# Side-chain swaps in a minibinder against an SCP2 sterol-binding domain

The site posed a problem of mixed chemistry. Its mostly helical surface set leucines and aromatic rings among many arginines, so a binder had to cover nonpolar side chains while accommodating the positive charge around them. The target was an SCP2 sterol-binding domain-containing protein from Actinomycetota, possibly a single domain of it, and the binder was a 73-residue minibinder.

Target sequence: MPLGEALFQRYVRRSSDRRLERTAGSPRGLRFVFAQMARAYRPERADGWTGDIRYELTRSDGTTHTWTVTCEPSAAHARDSAAPQPDLTIKLSVADFLRVAAGDLDPAKALLSGRLDLEGDFTVAMRLAAMFGQPSPL

Starting binder: MKEKKKLAYMVGKESFPESADEFLEKFEERMLRVFEKYGAGNLSDDDIEDAFLEIVLNLMIEFSERAEREARQ

Co-folded model of the target and the binder:
């Protein structure tokens, strides 16, 4: 694990929801996290799929930040706006999003426990870990 | 001097290849300000670690923002 990822994971693991919302979960922090996620995108693992994934992230005060990751044939990019017709919508708290991004919260467990909700094309959801660089053999 | 180079390896050269010295200089400056503000003897080991990690996070965000602006020019 690269050192920067290990430090991010430790910060997320040590932080309360409110601390995460003020720091990595701020607008600037989320832009950084989504930029890293887009950079990690592996289009060869998408089986030719292209489309939009919309993230709806809630804060403890009930407000929502919406982000879209657009997956193209050779790259992905993120924007802090709502795709109007996403292939998949993922809903979870800002804090839990950061825990998933850090590898601290298993997204399958989050889904089963009701902490994460999915709407749309579940085949896209099934490919997310492979496409965004969760552990794979070198 | 040696510690600055170790820190650059620790934070990932890949993210900041041309700015490693600047990253380390800003990191050192911000950590010194924390010690000056609170007094080093008044900070627990957990307080020091939390400050360290938050400073690293903020610098990574700032350098990423600069890199994005420069890529658009």
């Amino acid at each position: 694990m690269p050192l920067g990822e290990a430090l991010f994971q430790r910060y997320v693991r040590r932080s309360s929801d409110r601390r995460l919302e003020r720091t990595a979960g701020s607008p600037r922090g989320l832009r950084f996290v989504f930029a890293q996620m887009a950079r990690a995108y592996r289009p060869e693992r998408a089986d030719g799929w292209t489309g939009d994934i919309r993230y709806e992230l809630t804060r403890s005060d009930g407000t929502t930040h919406t982000w879209t990751v657009t997956c193209e044939p050779s790259a992905a990019h993120a924007r802090d706006s709502a795709a109007p017709q996403p292939d998949l919508t993922i809903k979870l708290s800002v804090a839990d999003f950061l825990r998933v991004a850090a590898g601290d919260l298993d997204p399958a467990k989050a889904l089963l426990s009701g902490r994460l909700d999915l709407e749309g094309d579940f085949t896209v959801a099934m490919r997310l870990a492979a496409m965004f660089g969760q552990p794979s053999p070198l | 001097m040696k510690e600055k180079k170790k820190l650059a390896y620790m934070v990932g050269k890949e993210s900041f290849p041309e700015s490693a010295d600047e990253f380390l200089e800003k990191f050192e400056e911000r950590m010194l300000r924390v010690f000056e503000k609170y007094g080093a003897g008044n900070l627990s080991d957990d307080d020091i670690e939390d400050a360290f990690l938050e400073i690293v996070l903020n610098l990574m965000i700032e350098f990423s923002e600069r890199a994005e602006r420069e890529a658009r020019q």

All structures were computed, and every verdict on binding came from a predicted interface rather than a measurement.

The starting binder relied mainly on helix 3. Its L53, L57, M60, I61 and S64 lay against a stretch of the target that included L7, Y11 and F32, while its D46, E49, D50, E54 and E65 formed salt bridges with target arginines. Helix 1 contributed M10, which rested on target L3. Each swap was made on the best design so far, the incumbent, and compared with it.

## Trial 1: V11L

The binder bearing V11L was predicted to perform like the incumbent. Neither valine nor the longer leucine made steady contact with the target from this helix 1 position, and the swap was not kept.

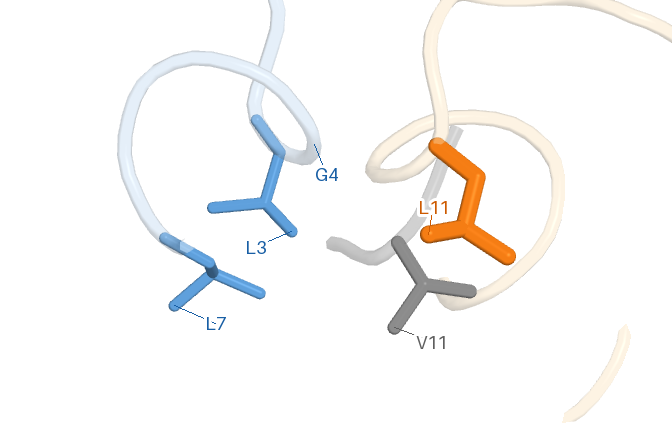
V11L near target L3, G4 and L7, with the old side chain gray, the new one orange and target residues blue. These views use one predicted model apiece and draw its polar contacts as dashes; some don't hold up in repeat predictions, and the text doesn't count them.

## Trial 2: I61P

For the I61P variant, predicted binding strength shrank sharply. The isoleucine in helix 3 had packed against target R28 and F32, whereas the variant could not be placed reliably. Proline probably both removed that packing and disturbed the helix, since it lacks a backbone NH. The swap was rejected.

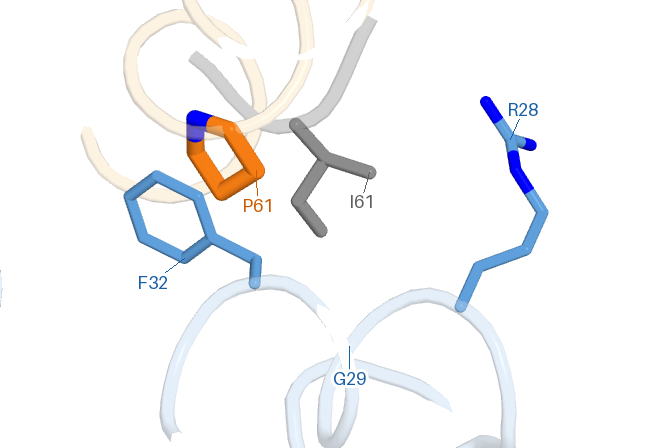
I61P laid onto the earlier pose, with target R28, G29 and F32.

## Trial 3: Y9F

The Y9F variant seemed, by computation, to bind about as strongly as the incumbent. The pose shifted, but neither ring held a contact with the target, suggesting that this helix 1 hydroxyl mattered little. Y9 stayed.

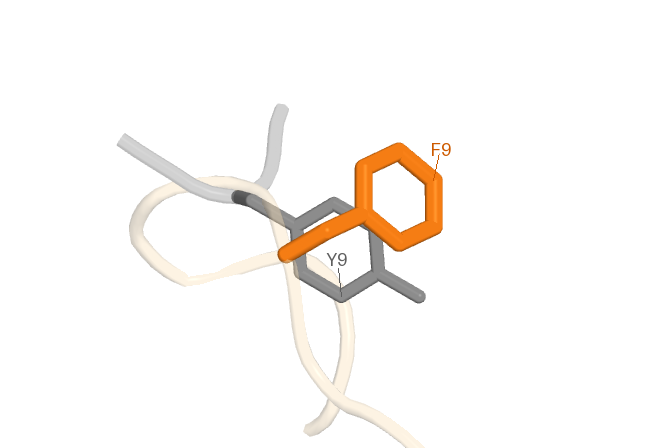
Y9F, with the old binder laid onto the new pose and no target residue close enough to draw.

## Trial 4: I61K

I61K was notable for greatly impairing predicted binding, and it too left no trustworthy pose. Lysine suits a helix, but here it would have put a positive charge beside target R28. Together with the proline result, this suggested a need for nonpolar packing against R28 and F32, and I61 remained.

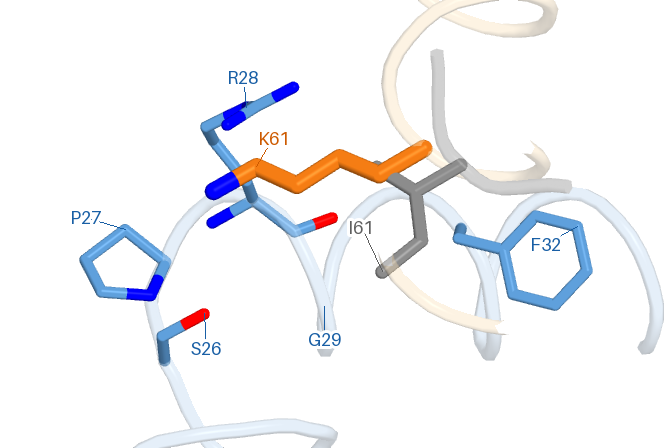
I61K laid onto the earlier pose, with target S26, P27, R28, G29 and F32.

## Trial 5: M10Y

The binder bearing M10Y matched the incumbent in the prediction. Methionine had touched target L3, while tyrosine found no lasting partner in a shifted pose. That contact appeared dispensable at this stage, but the swap offered no gain and was dropped.

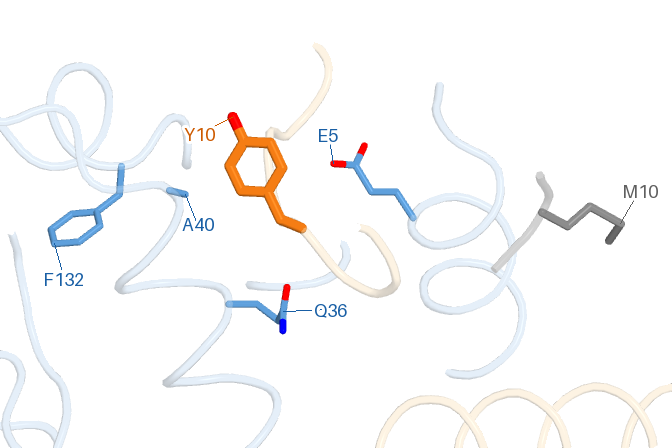
M10Y, with the old binder laid onto the new pose, near target E5, Q36, A40 and F132.

## Trial 6: V11W

For the V11W variant, computed binding strength persisted. Where valine had made no steady contact, the large indole reached target E5, F8, F32 and Q36, and the pose moved. The added contacts brought no net advantage, so V11 stayed.

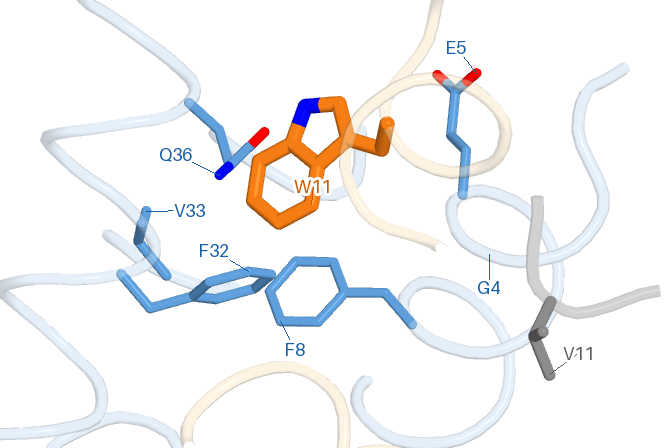
V11W, with the old binder laid onto the new pose, among target G4, E5, F8, F32, V33 and Q36.

## Trial 7: F52N

The F52N variant appeared in the model to bind far more strongly than the incumbent. The helix 3 phenylalanine had only grazed target L7, and asparagine made no steady contact. The gains lay in helix 1, where binder L7 now met target L7 and binder V11 met target L3 and L7. Removing the ring may have let that helix settle differently. The variant became the incumbent.

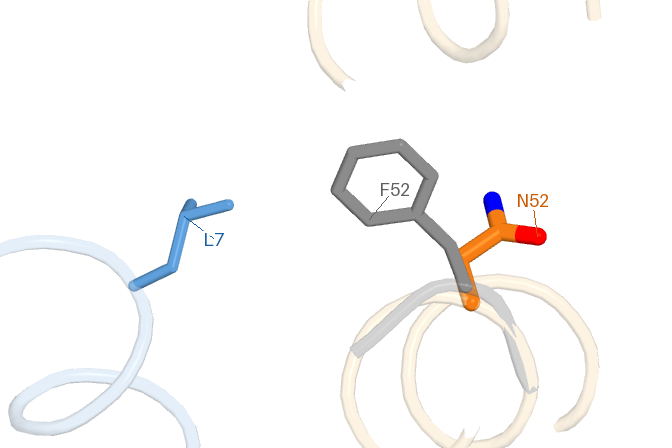
F52N beside target L7.

## Trial 8: V11A

V11A stood out for severely weakening predicted binding. Valine now packed against target L3 and L7, and alanine, with only a methyl group, held neither. Binder L7 also lost target L7, and binder M10 lost target L3, suggesting that valine supported a whole nonpolar cluster. The swap was discarded.

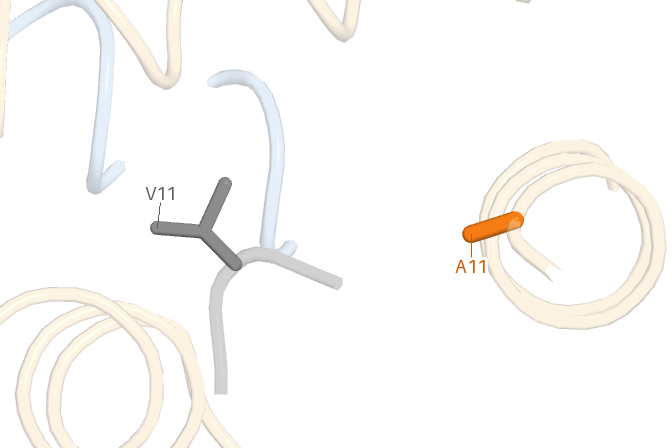
V11A, with the old binder laid onto the new pose and no target residue within drawing range.

## Trial 9: E62Y

The binder bearing E62Y was predicted to underperform the incumbent by a wide margin. The helix 3 glutamate had only brushed target R28, yet the tyrosine variant had no dependable pose. So slight a contact did not explain the loss, although negative charge near the arginine may have mattered. E62 was retained.

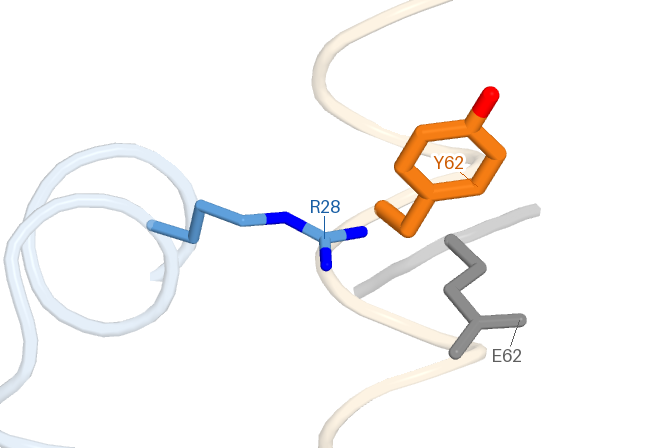
E62Y laid onto the earlier pose, with target R28.

## Trial 10: D47E

For the D47E variant, modelled binding strength held level. The swap lengthened a helix 3 side chain while preserving its charge, and neither acid engaged the target consistently. It was not carried forward.

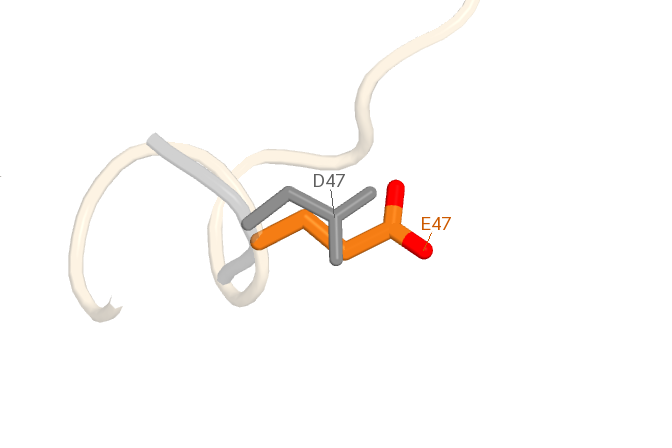
D47E, with no target residue near enough to be shown.

## Trial 11: E14I

The E14I variant seemed in the prediction to bind much less strongly than the incumbent. The helix 1 glutamate had packed on target P2 and L3 and hydrogen-bonded to the backbone of L3 and G4. Those residues begin a helix, where free NH groups suit a carboxylate.

Isoleucine could not make such bonds and instead touched target G4 and F32 in a shifted pose. Binder L7 lost target L7, and binder M10 and V11 lost target L3. E14 thus appeared to anchor helix 1, and it stayed.

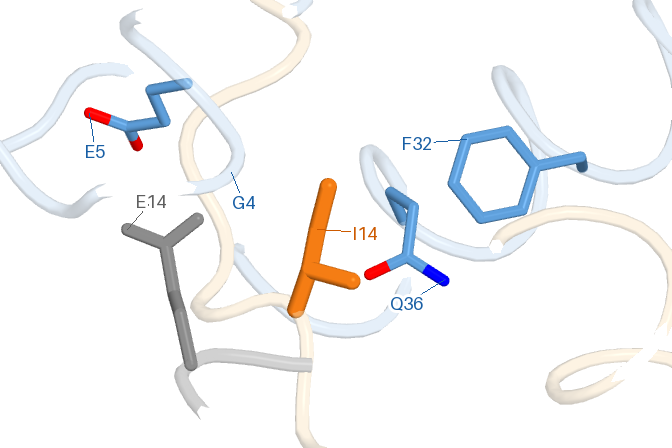
E14I, with the old binder laid onto the new pose, near target G4, E5, F32 and Q36.

## Trial 12: M60Q

M60Q was notable for improving predicted binding. Like methionine, glutamine packed from helix 3 against target F32, offering similar length with a polar tip. Binder V11 gained target G4 and binder L57 gained target F8. Meanwhile, binder L7 left target L7, binder E49 lost its salt bridge to target R14, and binder D50 stopped packing on target R19. This mixed exchange did not clearly explain the gain. The F52N/M60Q design became the incumbent.

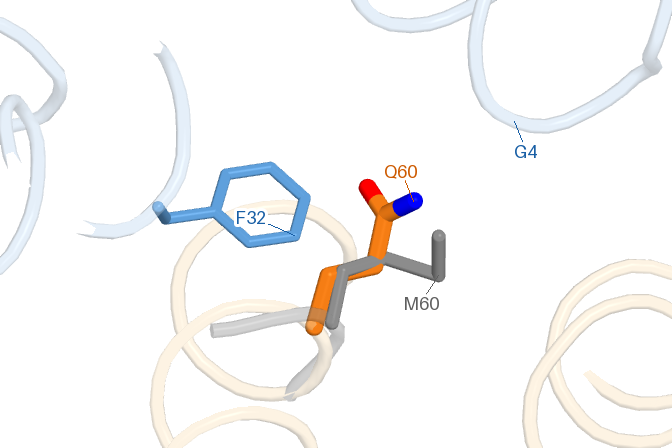
M60Q with target G4 and F32.

## Trial 13: V11A

On this new background, the binder bearing V11A fell far short of the incumbent in the prediction. Valine's contacts with target L3 and G4 vanished, and renewed packing of binder D50 on target R19 did not compensate. Alanine again appeared too small and was rejected.

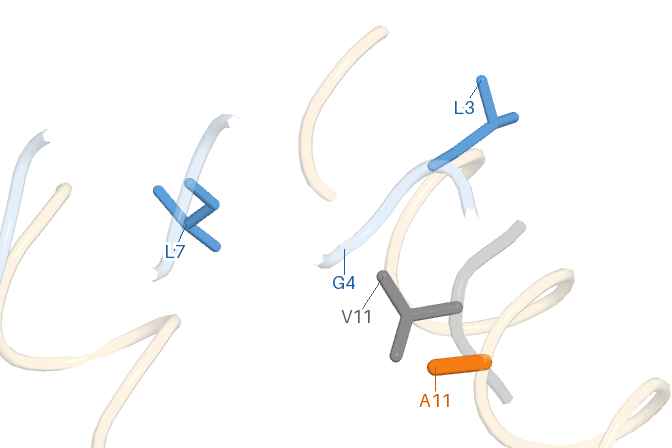
V11A near target L3, G4 and L7.

## Trial 14: V11F

For the V11F variant, expected binding strength dropped steeply. Phenylalanine gave up target L3 and lay against G4, E5, F8 and F32 in an altered pose. Binder L7 also lost target L3. Binder E14 left target P2 and the L3 backbone for a salt bridge with R39, and binder E49 regained its bridge to target R14.

Tryptophan had been tolerated here before helix 1 made its closer contacts, so bulk probably became costly only once there was a snug fit to disrupt. V11 was kept.

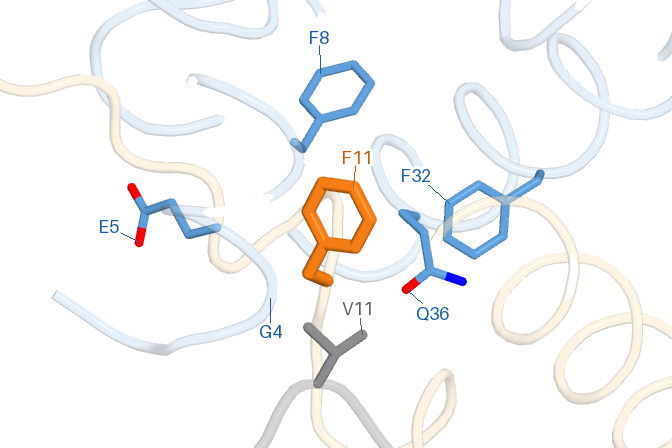
V11F, with the old binder laid onto the new pose, among target G4, E5, F8, F32 and Q36.

## Trial 15: N52F

The N52F variant appeared, as modelled, to bind more strongly than the incumbent. Asparagine had made no steady contact, whereas the restored ring packed on target L7, and binder D50 again packed on target R19. This reversed the preference seen in trial 7. Q60 may have allowed the ring a better fit, though variation between predictions could also have contributed. The variant became the incumbent.

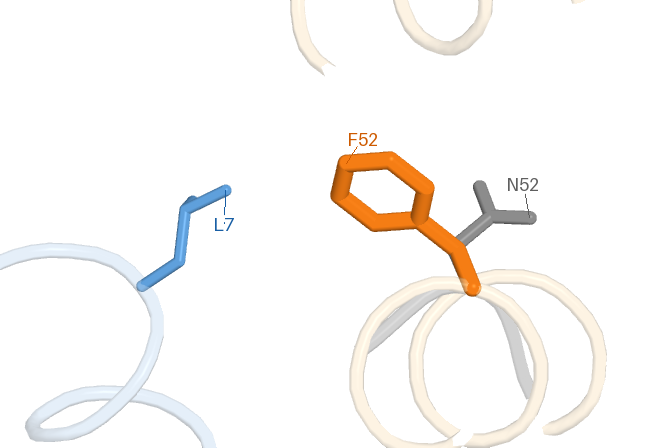
N52F beside target L7.

## Trial 16: Q60Y

Q60Y stood out for greatly reducing predicted binding. Tyrosine still touched target F32, but binder V11 lost target G4 and binder I61 lost target G29. The rigid ring may have held the binder away from these glycines, which slimmer side chains could approach. Q60 remained.

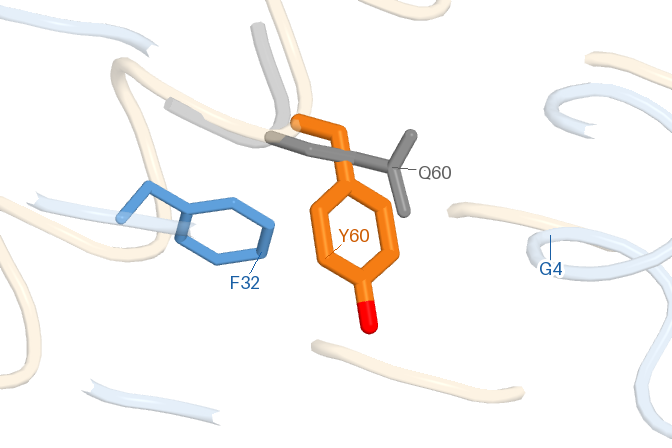
Q60Y with target G4 and F32.

## Trial 17: E62T

The binder bearing E62T was predicted to underperform the incumbent. Threonine hydrogen-bonded to target R28, which glutamate had scarcely reached, and binder E68 gained a salt bridge with target R39, but binder I61 lost target G29. As with tyrosine, removing negative charge near R28 was a plausible cause. The swap was not adopted.

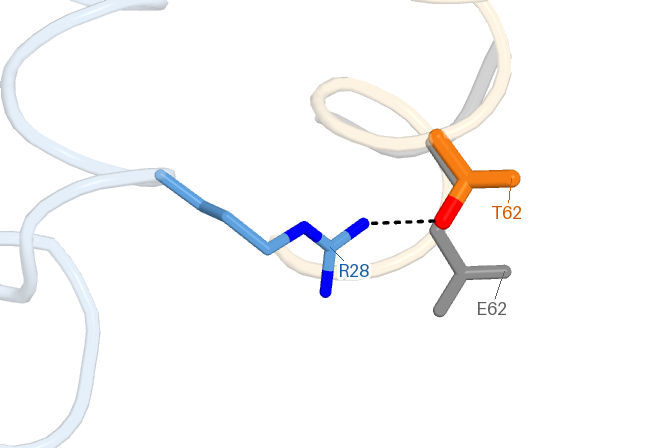
E62T with target R28.

## What the predictions favored

The best design came from trial 15. Because position 52 had returned to phenylalanine, it differed from the start only by M60Q, yet it was predicted to bind far better, with a confidently modelled interface.

Final binder: MKEKKKLAYMVGKESFPESADEFLEKFEERMLRVFEKYGAGNLSDDDIEDAFLEIVLNLQIEFSERAEREARQ

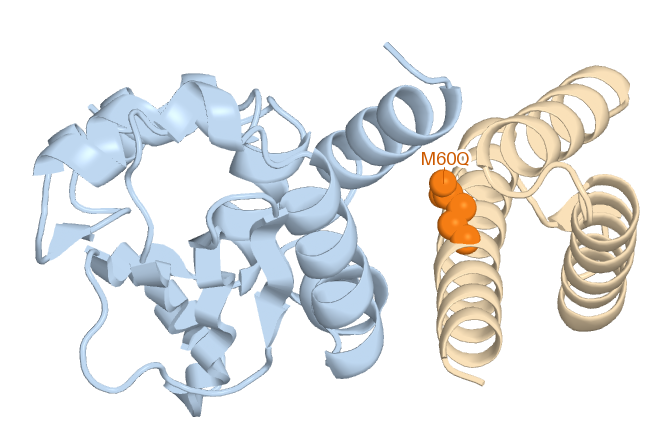
The whole final complex, with the target pale blue, the binder pale orange and the side chain that differs from the start as orange spheres.

The predictions favored a largely nonpolar face on helix 3 bordered by acids. Binder L53 and L57 covered target L7, F8, Y11 and A24, while binder D46, E49, D50, E54 and E65 paired with target R10, R14, R19, R22 and R28, although none of these binder positions was varied. Against target F32, the models preferred nonpolar isoleucine at binder position 61 and flexible glutamine at 60. Glutamate fared best at 62, and phenylalanine at 52 was preferred only alongside Q60.

On helix 1, the predictions favored a compact nonpolar cluster of binder L7, M10 and V11 around target L3, with binder E14 accepting hydrogen bonds from the target's L3 and G4 backbone. They argued against proline or lysine at 61, tyrosine at 60, uncharged replacements at 62, isoleucine at 14 and, once helix 1 was seated, alanine or phenylalanine at 11.